# Mutating a nanobody against a bacterial gamma-glutamylcyclotransferase

The starting design is a nanobody modelled on a bacterial gamma-glutamylcyclotransferase. All structures and binding effects here are computed, and none of these nanobodies has been made or assayed.

Target sequence: MTDLFVYGTLLRGAPQGALLAHLPRTDARVAGRLFRMPAGYPALVLLPDDHPERGFVHGELVSGVDPRLLVLLDRYEGVDEGLYVRREVDVLVGLLRRPALVYEGVQPARNGGVPIPSGRWTQAVRRGRV

Starting nanobody: EVQLVESGGGLVQPGGSLRLSCAASGRIDSNYFMGWYRQAPGKGRELVAGIYPSVDLTGYADSVKGRFTISRDNAKNTLYLQMNSLRPEDTAVYYCAFLDIVPAHKGEPGPMYWGQGTLVTVSS

Here is the predicted structure of the unmutated complex.
């Protein structure tokens, strides 16, 4: 069983969030940058704490993800197609650091991604209001 | 697209059992989520149990683990919820739900499809 940080289409309230609806979630954040891709989906790039362009990407830590569910999620994220890479990361839950998996986007800036300064995937951002 | 019809609800005493059925029709691909949700009066809809056929996995809310069993009959395109050891707090309208799993890079996901619901009342 593994914990997963989600920050976009798998969040609570999104239809595809139903894939994780049986699992506990808590608010979390990770050091990085968030982009809106041209087709309207989010992509995260992880950055070290001391990186000058570092911000926080806000999302949810989902607990207890079954390995078979990770197989489904890898397909959903297009890992075999080179769209996202599953990474290990420390996320912040309040003041506590927690290990998690995350789907990092492959070169979002080079692939037409527009930075989201707030680091939050909101309904307005989904509709192109960054 | 997908149509869902629930049945099997009714009145049952605490400790009793019911089996809910959800007949699914329309275009059904191999990559989907199906589940049972419930909504008690004055509360939001909550997931009870879900099935992920492409990876042969089932999931349950903590409140029903060990008491409820989700299953599917592929030949009949029917989803079942066997509910045992029923409690008054299980009283709700139970809804069948269907979601096509759409890859994240495809943009806006489609809607979840819902049945009309079937009432389960657990009272002494």

Residues are numbered sequentially along each chain, without an antibody numbering scheme. The nanobody's CDR2 lies against the target's Leu19, His22 and the stretch from Asp66 to Leu72, while framework Leu47 rests on the target's Ala21 and His22. CDR3 runs from the target's Pro15 and Gln16 across to its Tyr41, Tyr76 and Leu83.

Each candidate mutates the running best, initially this design, and is compared with it.

## A104P

Ala104 in CDR3 rests on the target's Tyr76, and their backbones share a hydrogen bond. Proline here is predicted to be very helpful, and the candidate becomes the running best.

Pro104 gives up the hydrogen bond but lies against both Tyr41 and Tyr76 of the target. Its ring probably suits these aromatic surfaces while stiffening the loop.

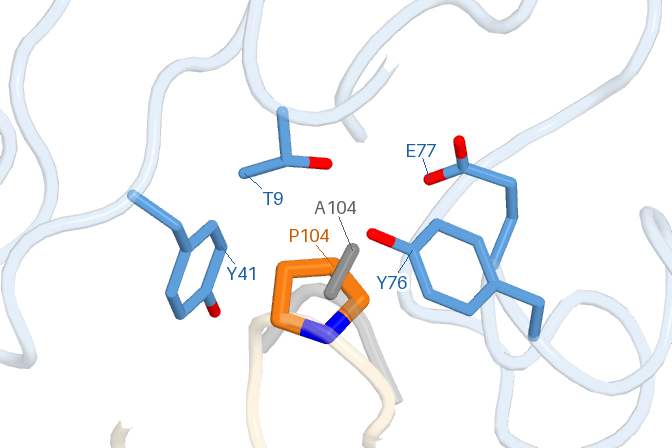
A104P beside Thr9, Tyr41, Tyr76 and Glu77, with the old side chain gray, the new one orange and target residues blue. Throughout, dashed lines are the polar contacts of just the one model drawn; the description keeps to bonds found in a majority of the models.

## Y52G

Tyr52 in CDR2 touches the target's Leu19, His22, Leu69 and Leu72, hydrogen bonding to His22 and the Leu19 backbone. The change to glycine is expected to hurt and is dropped.

Gly52 makes no lasting contact, and the nanobody's Val55 loses its packing too. Other binder residues reach the target's Ala18 and Leu72, but apparently cannot replace a ring that both packs and hydrogen bonds.

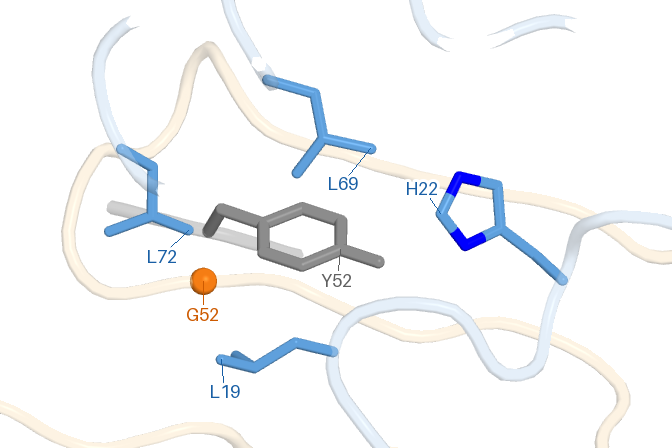
Y52G with the target's Leu19, His22, Leu69 and Leu72.

## V55I, D56S and P104Y

In CDR2, Val55 touches the target's Arg68, Val71 and Leu72, and Asp56 has a backbone hydrogen bond to Arg68. Pro104 lies on the target's Tyr41 and Tyr76. Mutating all three is predicted to be very harmful, so the running best stands.

Ile55 trades Val71 for Leu69, and Ser56 keeps the bond. Tyr104 adds the target's Thr9 and Tyr84, hydrogen bonding to the latter, but the nanobody's Val102 loses its bond to the target's Gln16. The bulky tyrosine may displace CDR3, though no mutation is isolated.

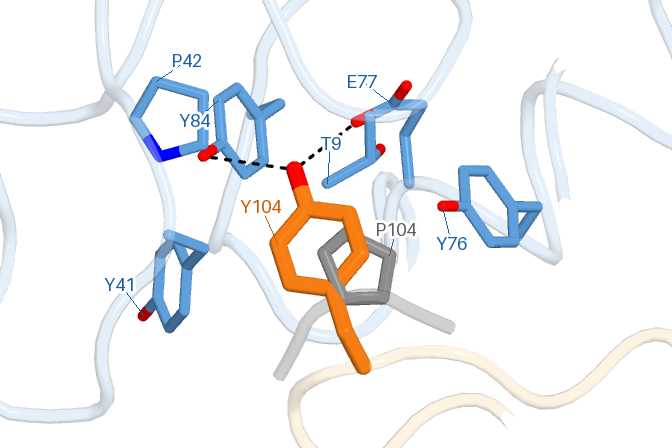
P104Y among the target's Thr9, Tyr41, Pro42, Tyr76, Glu77 and Tyr84.

## F33I

Phe33 in CDR1 leans on the target's Leu19. Isoleucine is expected to help, and it joins Pro104 in the running best.

Ile33 keeps Leu19 and adds the target's Ala18. A compact, branched side chain may fit this small nonpolar patch better than a flat ring.

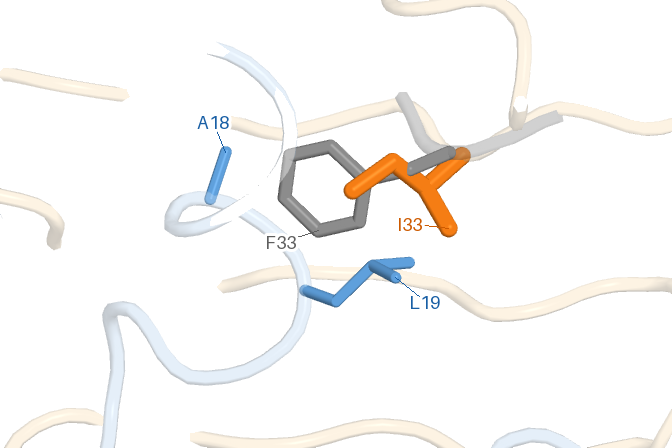
F33I next to the target's Ala18 and Leu19.

## S54Y, L99V and E108W

Ser54 in CDR2 grazes the target's Leu72 and Arg75. In CDR3, Leu99 rests on the target's Gln16, and Glu108 forms a salt bridge with its Arg126. Together, the mutations are expected to hurt badly and are set aside.

Tyr54 gains packing and a hydrogen bond to Arg75, but Val99 hardly reaches the target and Trp108 finds no stable partner. The nanobody's Val102 and Pro109 also lose their hold on Gln16. Either that loosening or the missing salt bridge could outweigh the gain.

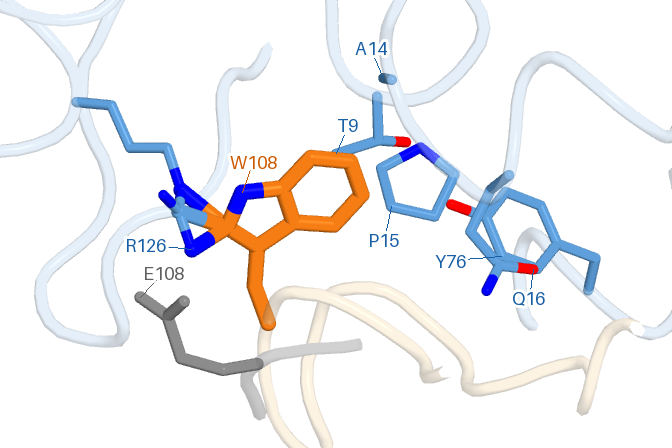
E108W with the target's Thr9, Ala14, Pro15, Gln16, Tyr76 and Arg126.

## V102T

Val102 in CDR3 makes a backbone hydrogen bond to the target's Gln16. Threonine, though similar in shape, is predicted to be very harmful and is not kept.

Thr102 only brushes the target's Gln16 and Tyr76, and the bonds from both residue 102 and the nanobody's Asp100 to Gln16 disappear. Replacing a methyl with a hydroxyl may shift the loop enough to misalign its backbone.

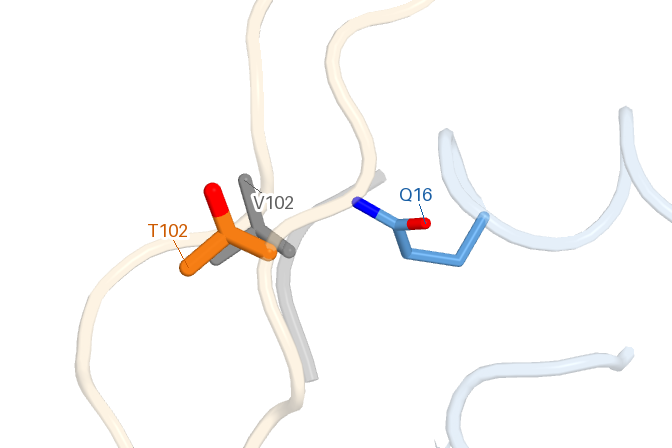
V102T near the target's Gln16.

## S54Q, D100L and I101F

Ser54 skims the target's Leu72 and Arg75, and Asp100 has a backbone hydrogen bond to its Gln16. Ile101 sits against the target's Leu19, Leu72 and Tyr76. The prediction for this trio is strongly harmful, leaving the running best unchanged.

Gln54 packs against Leu72, while Leu100 and Phe101 keep their predecessors' contacts. However, the nanobody's Leu99 and Val102 let go of Gln16, and its Ile33 leaves the target's Ala18. The larger Phe101 might push the loop outward, but the blame cannot be assigned.

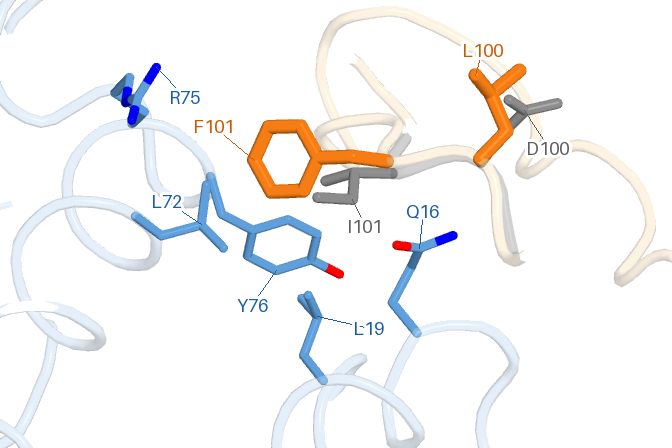
I101F and D100L with the target's Gln16, Leu19, Leu72, Arg75 and Tyr76.

## L57Y

Leu57 in CDR2 contacts the target's Asp66 and Leu69. Tyrosine is predicted to be harmless but no improvement, so leucine stays.

Tyr57 retains both contacts, reaches the target's Arg68 and hydrogen bonds to its His22. These additions bring no evident benefit, perhaps because leucine already covers the patch adequately.

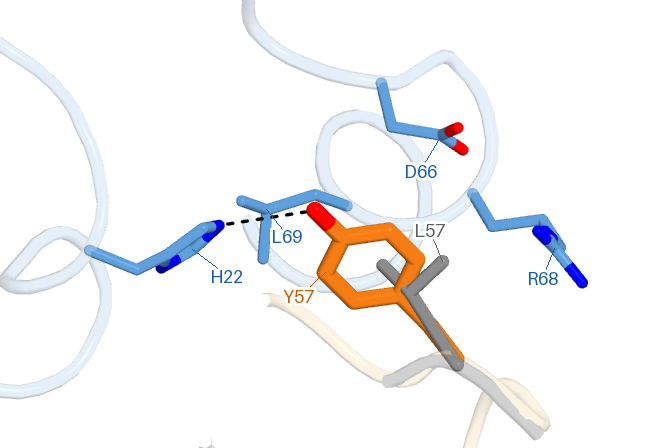
L57Y beside the target's His22, Asp66, Arg68 and Leu69.

## V102R, P103G and P109G

In CDR3, Val102 bonds through its backbone to the target's Gln16, Pro103 rests on its Tyr76, and Pro109 covers its Pro15 and Gln16. This combination is expected to hurt severely and is discarded.

All three new residues make only glancing contact, and the nanobody's Asp100 loses its bond to Gln16. A new salt bridge from binder Lys106 to target Glu77 does not compensate. Two glycines in place of prolines plausibly slacken the loop, although Arg102 could be responsible too.

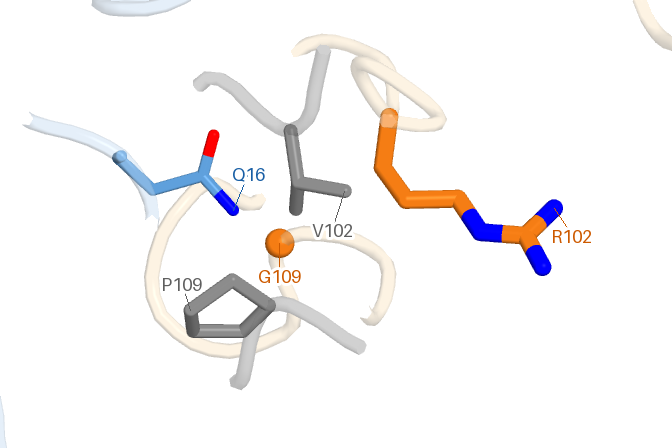
P109G and V102R near the target's Gln16, with the old binder laid onto the new pose.

## L57E

Leu57, which touches the target's Asp66 and Leu69, now becomes glutamate. The mutation is predicted to be harmful and goes no further.

Glu57 forms a salt bridge with the target's Arg68, but it sits near the like charge of Asp66 and leaves Leu69. Repulsion and lost nonpolar packing probably cost more than the bridge returns.

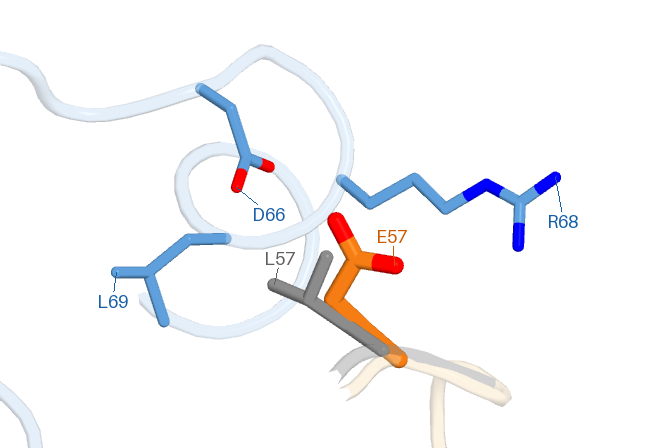
L57E with the target's Asp66, Arg68 and Leu69.

## P109L

Pro109 lies over the target's Pro15 and Gln16. Leucine is expected to hurt greatly, so proline remains.

Leu109 holds Gln16 but loses Pro15. That seems a small change for so large an effect, suggesting that proline also sets the shape of CDR3.

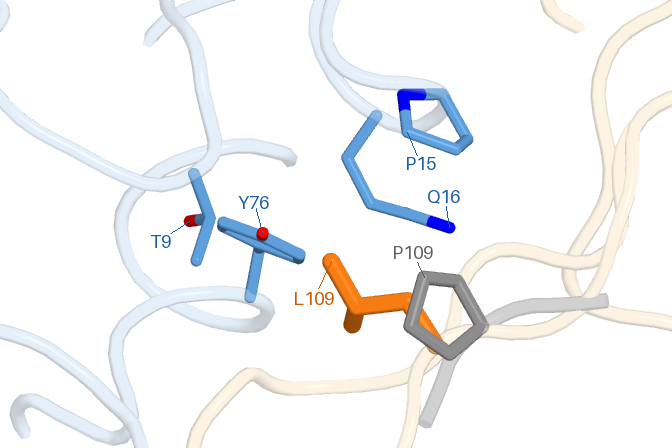
P109L with the target's Thr9, Pro15, Gln16 and Tyr76.

## V55I, L57Y and D100Y

Val55 touches the target's Arg68, Val71 and Leu72, Leu57 touches its Asp66 and Leu69, and the Asp100 backbone bonds to its Gln16. The set is predicted to be helpful, and all three mutations enter the running best.

Ile55 settles on Leu69 and Leu72. Tyr57 lies against Asp66 and Arg68 and hydrogen bonds to the target's His22, while Tyr100 preserves the backbone bond. L57Y alone made no difference, which points toward the other mutations or their combination.

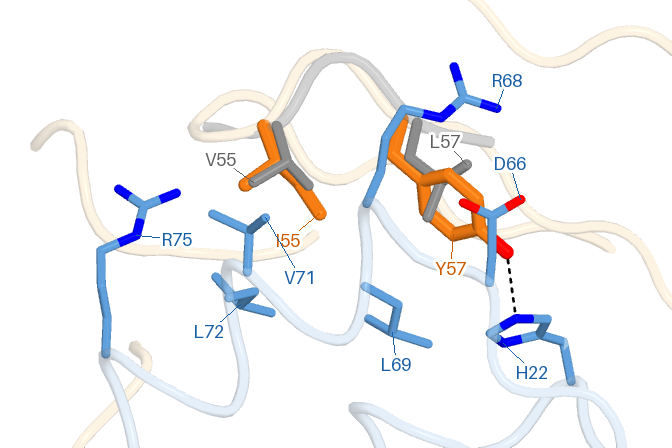
V55I and L57Y with the target's His22, Asp66, Arg68, Leu69, Val71, Leu72 and Arg75.

## P104L

Pro104 sits against the target's Tyr41 and Tyr76. Leucine here is expected to hurt and is not adopted.

Leu104 adds the target's Thr9 and Tyr84 and restores the backbone bond to Tyr76. Its neighbours lose out: Ile101 leaves Tyr76, and His105 loses Tyr41 and a hydrogen bond to the target's Glu81. As with tyrosine, a larger residue seems to gain contacts while disturbing the loop.

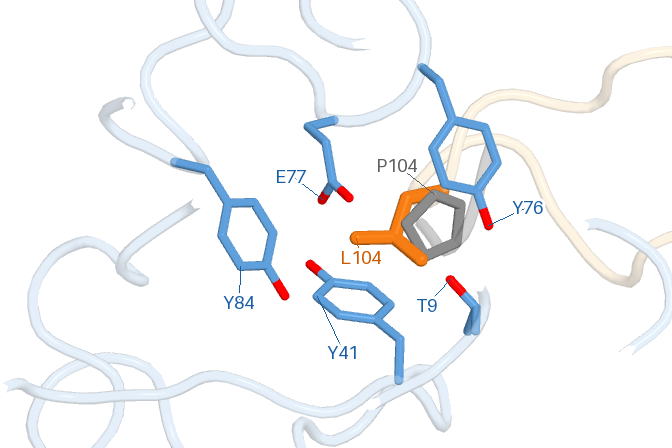
P104L among the target's Thr9, Tyr41, Tyr76, Glu77 and Tyr84.

## I55V

Ile55 rests on the target's Leu69 and Leu72. Returning to valine is predicted to be harmless, with no gain, and isoleucine stays.

Val55 touches the target's Arg68, Val71 and Leu72, while the nanobody's Tyr57 picks up Leu69. Either residue appears to serve, making D100Y the likeliest source of the earlier gain, although it is never tried alone.

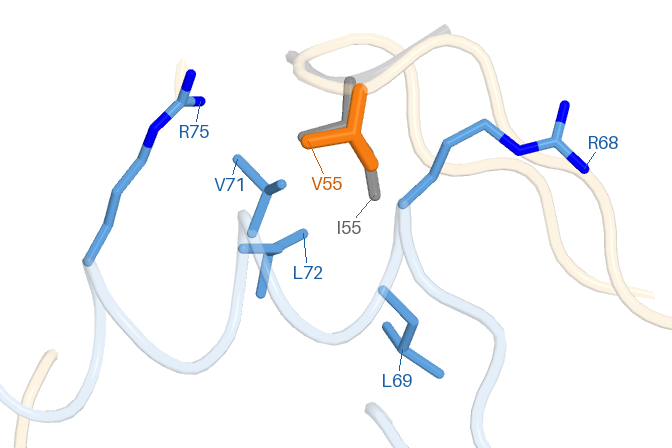
I55V beside the target's Arg68, Leu69, Val71, Leu72 and Arg75.

## Y100R

Tyr100 meets the target through a backbone hydrogen bond to Gln16. Arginine is predicted to be harmful, so tyrosine is retained.

Arg100 keeps the same bond, and the contacts do not explain the difference. Tyrosine may support the loop's shape better than a charged side chain does.

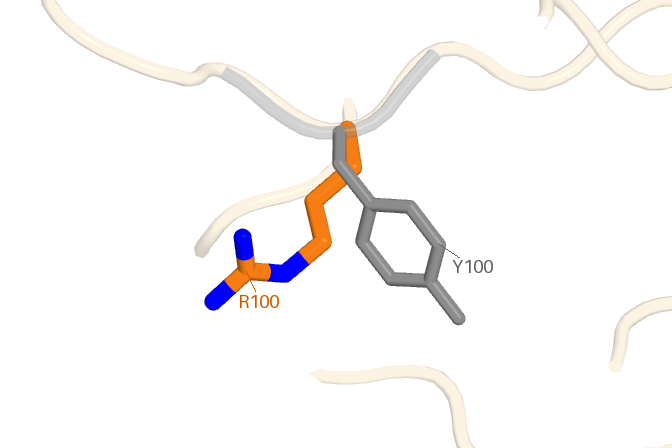
Y100R, with no target residue close enough to be drawn.

## Y57F

Tyr57 lies against the target's Asp66 and Arg68 and hydrogen bonds to its His22. Removing the hydroxyl is expected neither to help nor to hurt, and the running best keeps tyrosine.

Phe57 preserves the packing without the bond, and the nanobody's Pro109 slips off the target's Gln16. As the comparison with leucine suggested, the bond to His22 seems dispensable here.

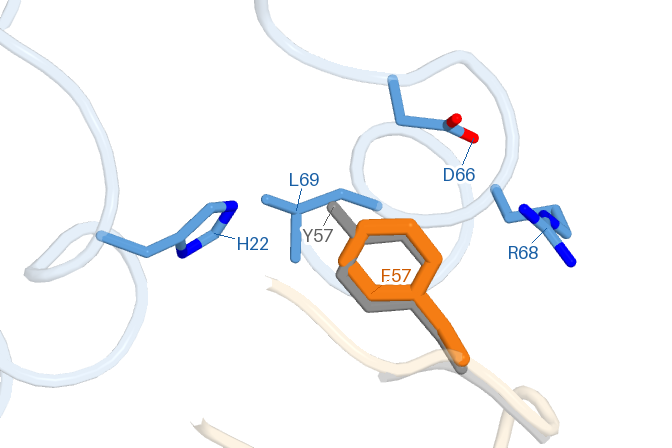
Y57F with the target's His22, Asp66, Arg68 and Leu69.

## I55L

Ile55, against the target's Leu69 and Leu72, becomes its isomer leucine. This is expected to hurt, and the mutation is dropped.

Leu55 keeps only Leu72, which the nanobody's Ile101 no longer touches. Valine and isoleucine both branch next to the backbone, and that shape probably fits this helix better.

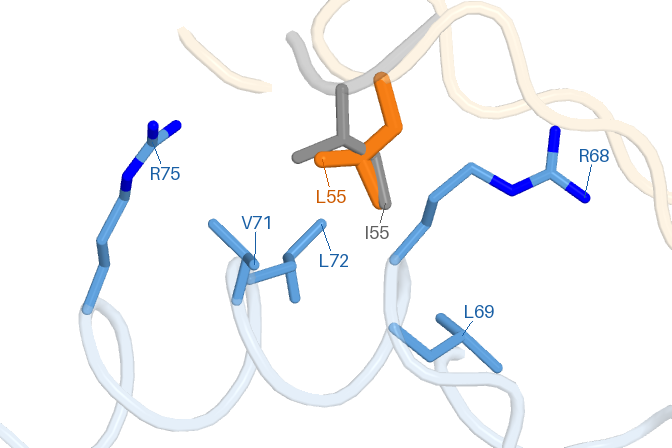
I55L beside the target's Arg68, Leu69, Val71, Leu72 and Arg75.

## The final design

The best design overall carries F33I, V55I, L57Y, D100Y and A104P. It is predicted to bind far better than the start, and its interface is modelled with confidence.

Final nanobody: EVQLVESGGGLVQPGGSLRLSCAASGRIDSNYIMGWYRQAPGKGRELVAGIYPSIDYTGYADSVKGRFTISRDNAKNTLYLQMNSLRPEDTAVYYCAFLYIVPPHKGEPGPMYWGQGTLVTVSS

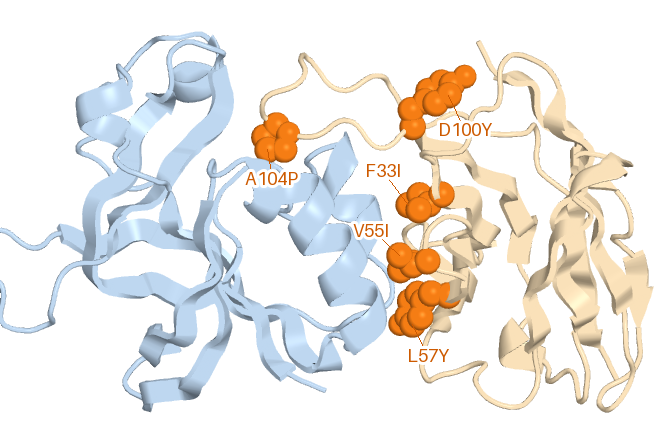
The whole final complex, with the target pale blue, the nanobody pale orange and side chains that differ from the start as orange spheres.

## What this target wants from a binder

On the target's nonpolar surface around Ala18, Leu19, Leu69 and Leu72, the predictions favor close-fitting side chains: Ile33, Tyr52, valine or isoleucine at 55, and Ile101. Tyr52 also supplies hydrogen bonds. Binder position 57 accepts leucine, phenylalanine or tyrosine.

In CDR3, they favor a firmly shaped loop, with Pro104 against the target's Tyr41 and Tyr76 and Pro109 on its Pro15. The backbones of Tyr100 and Val102 should bond to the target's Gln16, since every candidate that loses either bond is predicted to be very harmful.

The predictions argue against removing the Tyr52 ring, and against leucine at 55, glutamate at 57, arginine at 100, threonine at 102 or bulkier replacements for Pro104 and Pro109. Extra contacts count for little when neighbouring residues lose their hold.